Scientist: The target is a bacterial predicted transcriptional regulator: MNDELAQVFGYESAEDYKRSMAEREELHTKSEKLYGKQPNEWPTITINWDYRPESQRYCFDGLSKSEFDEFYPNGLVLGHMPLKEFDRYLCHFSRRDGDELWKVGSQSKLAKMIVYLSEGKPITPPVIKPVENSEVIFQGGHHRYAVAKAIGLGEIPIYAYRESVDELNRFMNIRWA

The starting minibinder is: SEEREAYEELIALLERALERTKDKKDRAYIRRLIRRARRGMAGEDDDESIEELQFITKIFIYYFFGPDAIRLRR

A model of the two together, with the target as the first chain:
């Protein structure tokens, strides 16, 4: 790999490429050690929530800035809620009750989220959407929620679509920012 | 392979869901899931997981089309 070839693949240099590959290998190695482990075996996590409006697109996997601006021109609405109360309204598929922490979704993505958050890196809140029967589903953020719940976070930040606020207020006691 | 077939079935389900969805934002969400599935199937995203996409899609289909809609595989 030389600098010209690295730039074709989106890296500034061959050195940048080597550093990036080393970082990916380290993340993979650290994350594999966490599979199936309970929260008391995890590195210490204090979640650094990112509420900046320019970061909101990171709530959605693979969403470009132009796509976000097209579909959410007025952005998302931030709220807070006690996590235990939030769980009462979260669809049962996503709650990860009892021993379900590692049995739902991707183990690899959960493990990588644990490593990412243990390094103090910022993360955007999960996004919710109301559905029938006074429940909510995630539109993004399953794994950040899973970690927040597992470490015993008392209050969870959430994003909602602006058009959903009135419906959510009919059955949830969300403290909107 | 079994993994490729699972991706193909998921994409077909999502495309049928897209045809039945009118809301612009919900359509955009389904399109993003389709793009993720196609990239995962093509090996263009090593971090993508067929299990995660099946999980997310199951939840969306269940609540927007009902439990019987999971049978809309054709």
């Amino acid at each position: 790999m030389n600098d010209e070839l690295a730039q074709v693949f989106g890296y500034e240099s061959a050195e940048d490429y080597k550093r990036s590959m080393a970082e990916r290998e380290e993340l993979h190695t650290k994350s594999e050690k966490l599979y199936g482990k309970q929260p008391n075996e995890w590195p210490t996590i204090t979640i650094n929530w990112d509420y900046r409006p320019e970061s909101q697109r990171y709530c959605f996997d693979g969403l470009s800035k132009s796509e976000f601006d097209e579909f959410y021109p007025n952005g998302l609405v931030l709220g807070h809620m006690p996590l235990k109360e939030f769980d009462r309204y979260l669809c049962h598929f996503s709650r990860r009750d009892g021993d379900e922490l590692w049995k739902v979704g991707s183990q690899s993505k959960l493990a990588k989220m644990i490593v990412y958050l243990s390094e103090g890196k910022p993360i955007t809140p999960p996004v919710i959407k109301p559905v029938e029967n006074s429940e909510v589903i995630f539109q993004g953020g399953h794994h950040r929620y899973a970690v927040a719940k597992a470490i015993g976070l008392g209050e969870i930040p959430i994003y909602a679509y602006r058009e959903s606020v009135d419906e959510l207020n009919r059955f949830m006691n969300i403290r909107w920012a | 392979s079994e993994e490729r077939e699972a991706y193909e079935e998921l994409i077909a389900l999502l495309e049928r869901a897209l045809e039945r969805t009118k809301d612009k934002k919900d359509r955009a969400y389904i399109r993003r899931l389709i793009r993720r599935a196609r990239r995962g199937m093509a090996g263009e995203d090593d971090d993508e997981s067929i299990e995660e996409l099946q999980f997310i899609t199951k939840i969306f289909i269940y609540y927007f089309f009902g439990p019987d809609a999971i049978r809309l595989r054709r």

Colleague: All structures and binding effects here are model predictions, and experiments might show otherwise.

Scientist: The first step is A28V/R36M. The binder's A28 touches target F71, and its R36 forms a salt bridge with target D61, near the target's like-charged K109. What happens?

Colleague: The pair is expected to hurt, so the start remains the baseline. V28 and M36 still touch F71 and D61, respectively, but methionine cannot form the salt bridge. That may contribute, though neither swap is isolated.

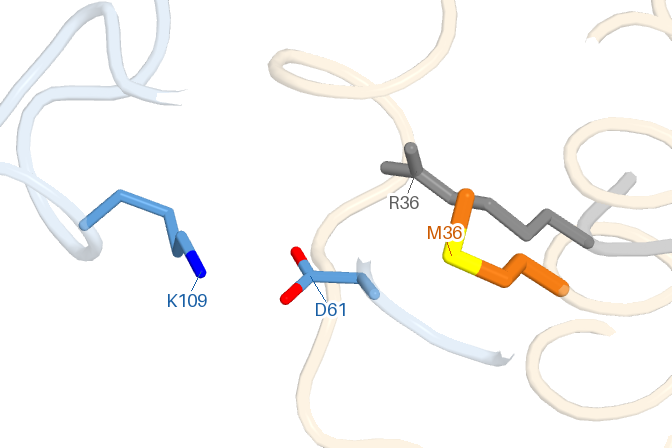
Binder swap R36M near target D61 and K109, with the old side chain gray, the new one orange and target residues blue. Throughout, dashed lines are the polar contacts of just the one model drawn; a bond that most other predictions lack is treated as absent in the text.

Scientist: What about E5R/F64N? Binder E5, in helix 1, has no lasting contact, while F64, in helix 3, rests against target K129 and V131.

Colleague: This version is predicted to bind more weakly and is dropped. N64 trades that packing for a hydrogen bond to K129. Either this trade or the distant charge reversal could be responsible.

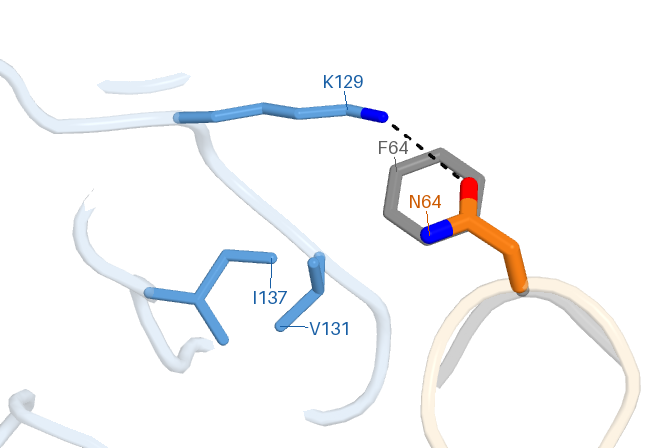
F64N beside target K129, V131 and I137.

Scientist: And K58H/I59V/F64T in helix 3? K58 touches target F93, I59 meets target F93 and I137, and F64 sits as before.

Colleague: Predicted binding is about unchanged, and the baseline stays. V59 keeps its partners, while H58 and T64 make no stable contact. Binder E52 gains a hydrogen bond to target H142, perhaps offsetting the losses.

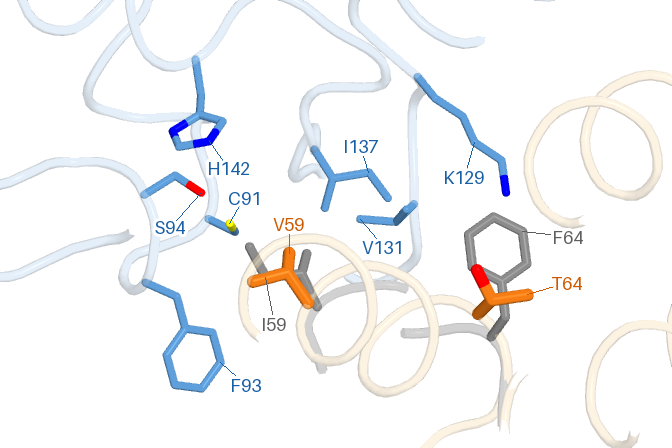
I59V/F64T with target F93, K129, V131 and I137.

Scientist: In helix 2, K25 touches target Y72 and pairs with target E163, and A28 meets target F71. How does K25H/A28V fare?

Colleague: It is predicted to bind more tightly and becomes the baseline. H25 hydrogen-bonds to Y72 and E163 and lies against target Y161, while V28 keeps F71. Histidine's polar ring plausibly suits this aromatic, acidic patch, though valine may share the credit.

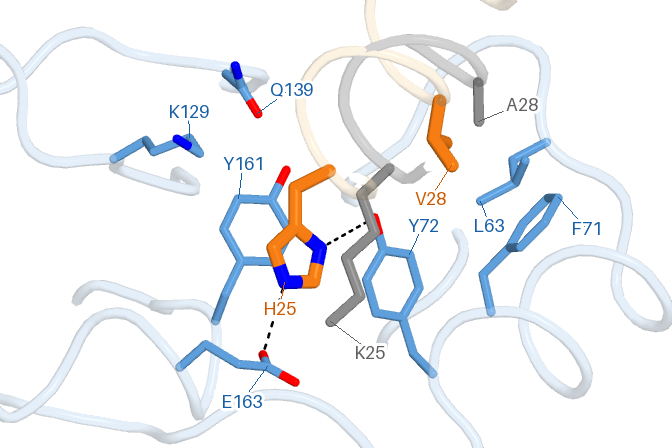
K25H/A28V among target F71, Y72, Y161 and E163.

Scientist: Next is V28Y/Y29H/D46E. The old residues contact target F71, Q139 and R24, respectively.

Colleague: That comes out far behind in the prediction and is discarded. Y28 adds target L63 and E46 keeps the R24 salt bridge, but H29 only grazes Q139, and binder H25 loses its hydrogen bond to target Y72. The bulky tyrosine may unsettle helix 2.

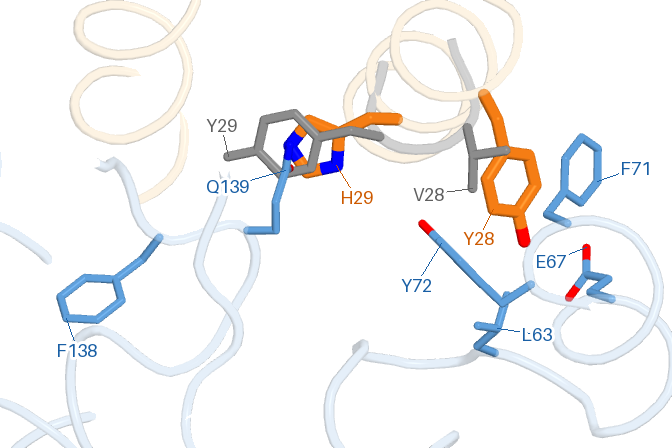
V28Y/Y29H near target L63, F71, Y72 and Q139.

Scientist: What of Y29F/F55R? Y29 leans on target Q139, and F55, in helix 3, on target F93 and V104.

Colleague: By the model it is less likely to bind, so the baseline holds. Both new residues keep those partners, and R55 hydrogen-bonds to the F93 backbone, but binder Y62 loses F93. A charge may suit this hydrophobic patch poorly.

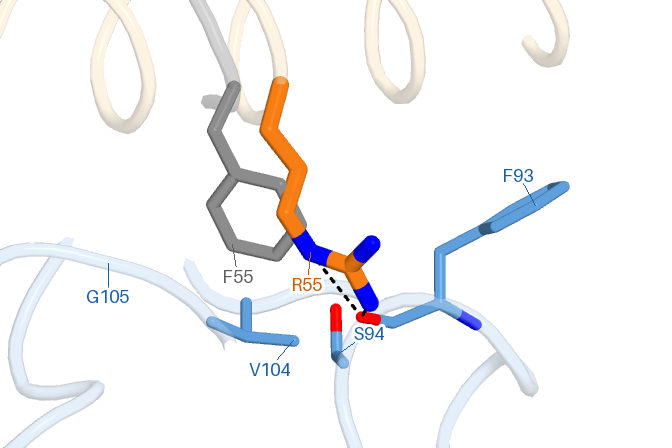
F55R beside target F93 and V104.

Scientist: R4Q/E44V changes a helix 1 residue and a loop residue, neither in regular contact with the target. Does it matter?

Colleague: It is predicted to stabilize the complex, and both swaps carry forward. V44 nestles against target M1, F9 and Y17, with a backbone hydrogen bond to Y17. Binder R35 also gains target F9 and G10. Since Q4 stays out of contact, valine's new hydrophobic foothold is the likelier cause.

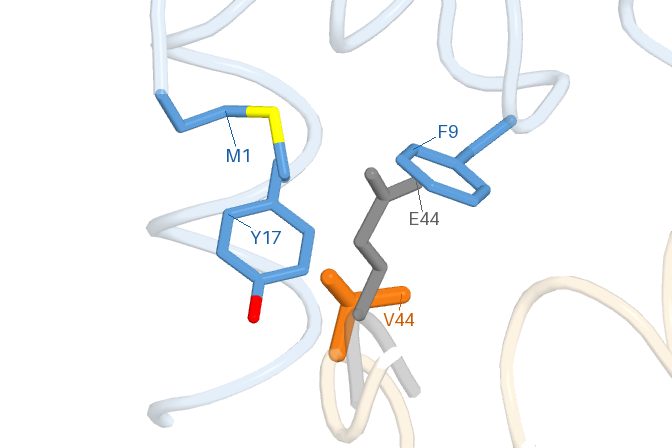
E44V with target M1, F9 and Y17.

Scientist: Then R31W/E48F? R31 brushes target F71. Loop residue E48 forms a salt bridge with target K109, close to the target's acidic D61.

Colleague: Binding is predicted to be much weaker, and neither swap stays. W31 rests on F71, and F48 on target S106 and K109. The K109 bridge disappears, as does that between binder R39 and D61, suggesting that aromatic bulk does not make up for charge pairing here.

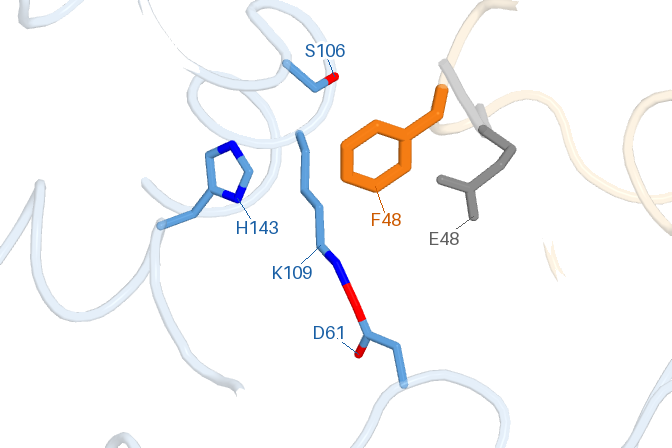
E48F near target D61, S106 and K109.

Scientist: Consider Y29I/D45S/E52K. Y29 touches target Q139, loop residue D45 pairs with target R24, and E52, in helix 3, pairs with target K109 while touching G105 and S106.

Colleague: These are expected to hurt badly and are rejected. I29 adds target F60, S45 only skims target Y11 and R24, and K52 retains just S106. Losing those salt bridges and placing a positive charge near K109 probably both count.

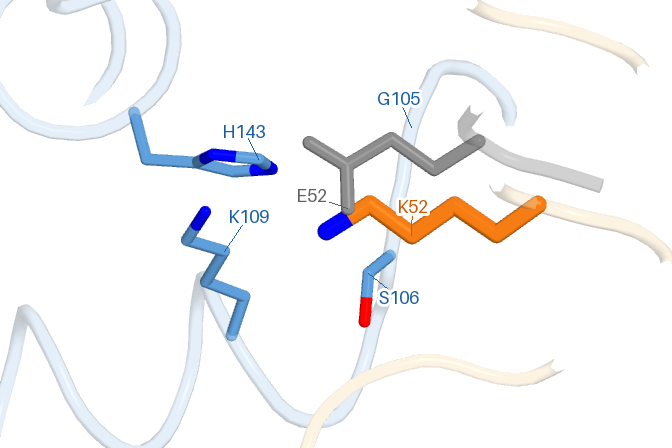
E52K beside target G105, S106 and K109.

Scientist: How about H25F/R36K? H25 hydrogen-bonds to target Y72 and E163, and R36 lies against target D61 in a salt bridge.

Colleague: The prediction puts it far behind the baseline, which stands. K36 keeps the bridge but loses the packing. F25 touches target Y72, Y161 and E163, but its ring cannot make histidine's hydrogen bonds, which may explain part of the drop.

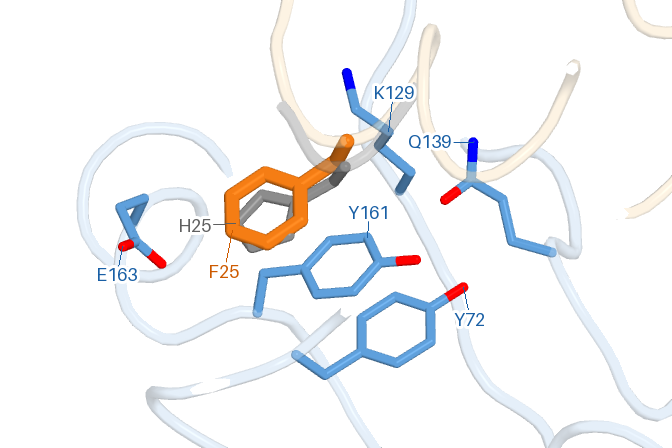
H25F among target Y72, Y161 and E163.

Scientist: And H25Y/F55Y, where H25 has those same bonds and F55 touches target F93 and V104?

Colleague: It is predicted to destabilize the complex and is set aside. Y55 keeps its partners and bonds to the F93 backbone. Y25 hydrogen-bonds to target E163 but not Y72, and binder R36 and R39 lose their bridges to target D61. Either loss could matter.

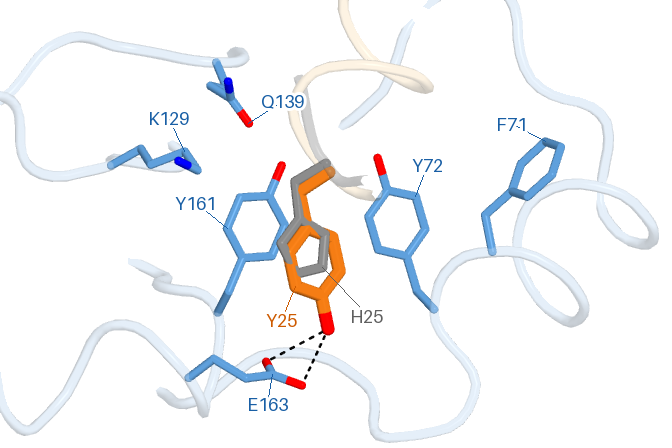
H25Y with target Y72, K129, Y161 and E163.

Scientist: What follows from V28L/V44E/I59V? V28 touches target L63 and F71, V44 the target's M1, F9 and Y17, and I59 target F93.

Colleague: The design is far less likely to bind, by the model, so the baseline remains. L28 adds target Y72 and V59 keeps F93, but E44 lets go of the target, and binder R35 loses target F9 and G10. This supports the inference that V44 anchors the loop.

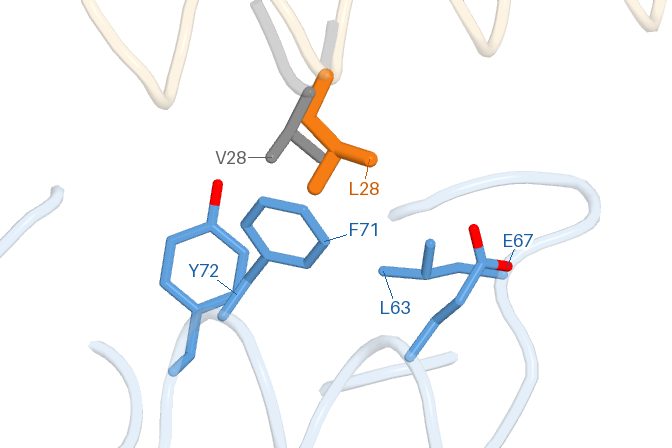
V28L near target L63, F71 and Y72.

Scientist: Now take H25D/R36M/R39K in helix 2. H25 bonds to target Y72 and E163, both arginines pair with target D61, and R39 also contacts target F9 and Y11.

Colleague: It comes out roughly level in the prediction and is not adopted. D25 keeps the Y72 hydrogen bond but sits near like-charged E163. M36 touches D61 and K39 touches F9, neither forming a salt bridge. The contacts do not readily explain this tolerance, which cautions against blaming R36M alone for the first step.

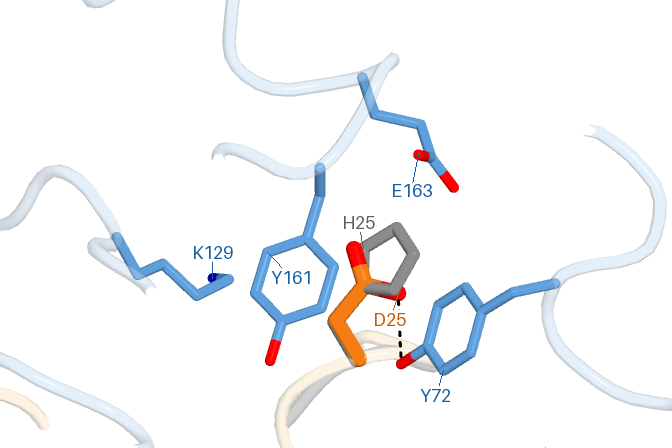
H25D beside target Y72, Y161 and E163.

Scientist: What does R35P/E52H do? R35 lies along target F9, G10 and G62 and pairs with target E67, while E52 pairs with target K109.

Colleague: It is predicted to destabilize the complex greatly and is not kept. P35 loses its hold on the target, and H52 touches target S106 and K109 without the salt bridge. Proline may also distort helix 2, which would fit binder V44 losing its backbone bond to target Y17.

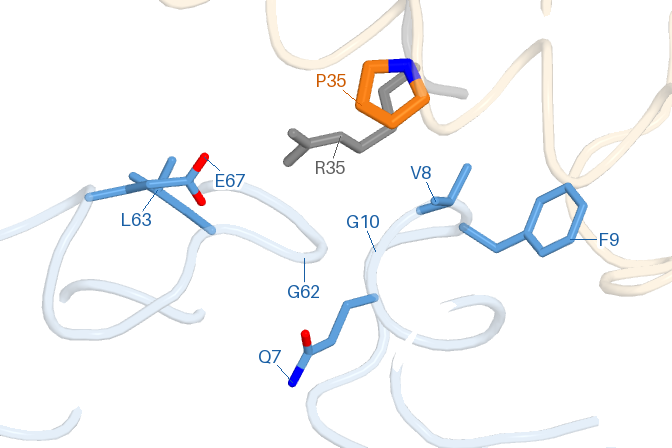
R35P with target F9, G10, G62 and E67.

Scientist: And D46P/I59V/F64T? Loop residue D46 grazes target R24, I59 touches target F93, and F64 now meets target V131 and I137.

Colleague: This comes out ahead in the prediction and becomes the baseline. P46 brushes target M21, V59 keeps F93, T64 has no lasting contact, and binder E52 gains packing and a hydrogen bond with target H142. Proline may steady the loop, since the other two swaps were neutral alongside K58H, but that was on a different baseline.

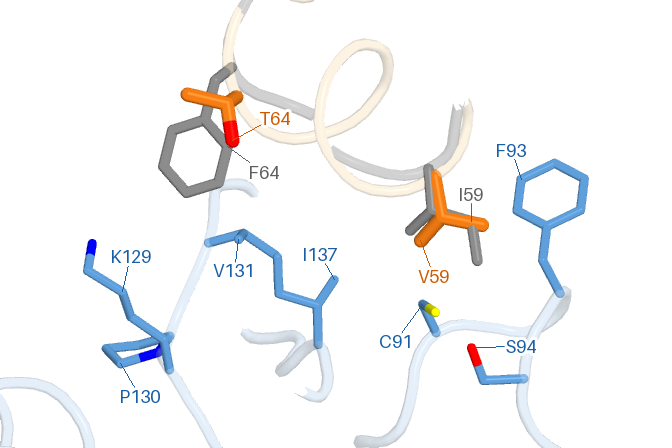
I59V/F64T near target F93, V131 and I137.

Scientist: Which design is best overall?

Colleague: That one, carrying R4Q/K25H/A28V/E44V/D46P/I59V/F64T. It is predicted to bind far more tightly than the start, with a confidently modelled interface: SEEQEAYEELIALLERALERTKDKHDRVYIRRLIRRARRGMAGVDPDESIEELQFITKVFIYYTFGPDAIRLRR

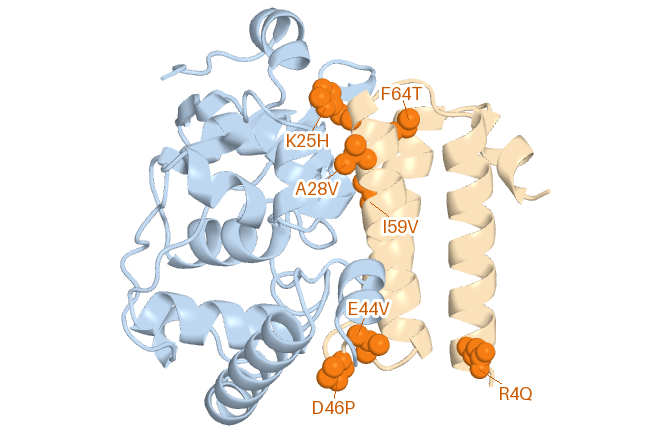
The final complex, with the target pale blue, the binder pale orange and side chains that differ from the start as orange spheres.

Scientist: So what does this target want from a binder?

Colleague: In helix 2, the predictions favor a residue at 25 that hydrogen-bonds to target Y72, as histidine does, and a compact valine at 28 against target L63 and F71. Arginine at 35 spans the target's F9, G62 and E67. Binder R36 and R39 pair with target D61, though they appear replaceable in some combinations.

In the loop, they favor a small hydrophobic residue at 44 for target M1, F9 and Y17, and possibly proline at 46. Acidic binder residues suit the target's positive charges: 45 for R24, 47 for K112, and 48 and 52 for K109. In helix 3, binder F55, V59, Y62 and Y63 surround target F93, while 64 need not be aromatic.

Because the swaps come in groups, the warnings are inferences, but the predictions argue against larger rings at 25, extra bulk at 28, proline at 35, a charge at 44 or 55, and giving up the acids that face target K109.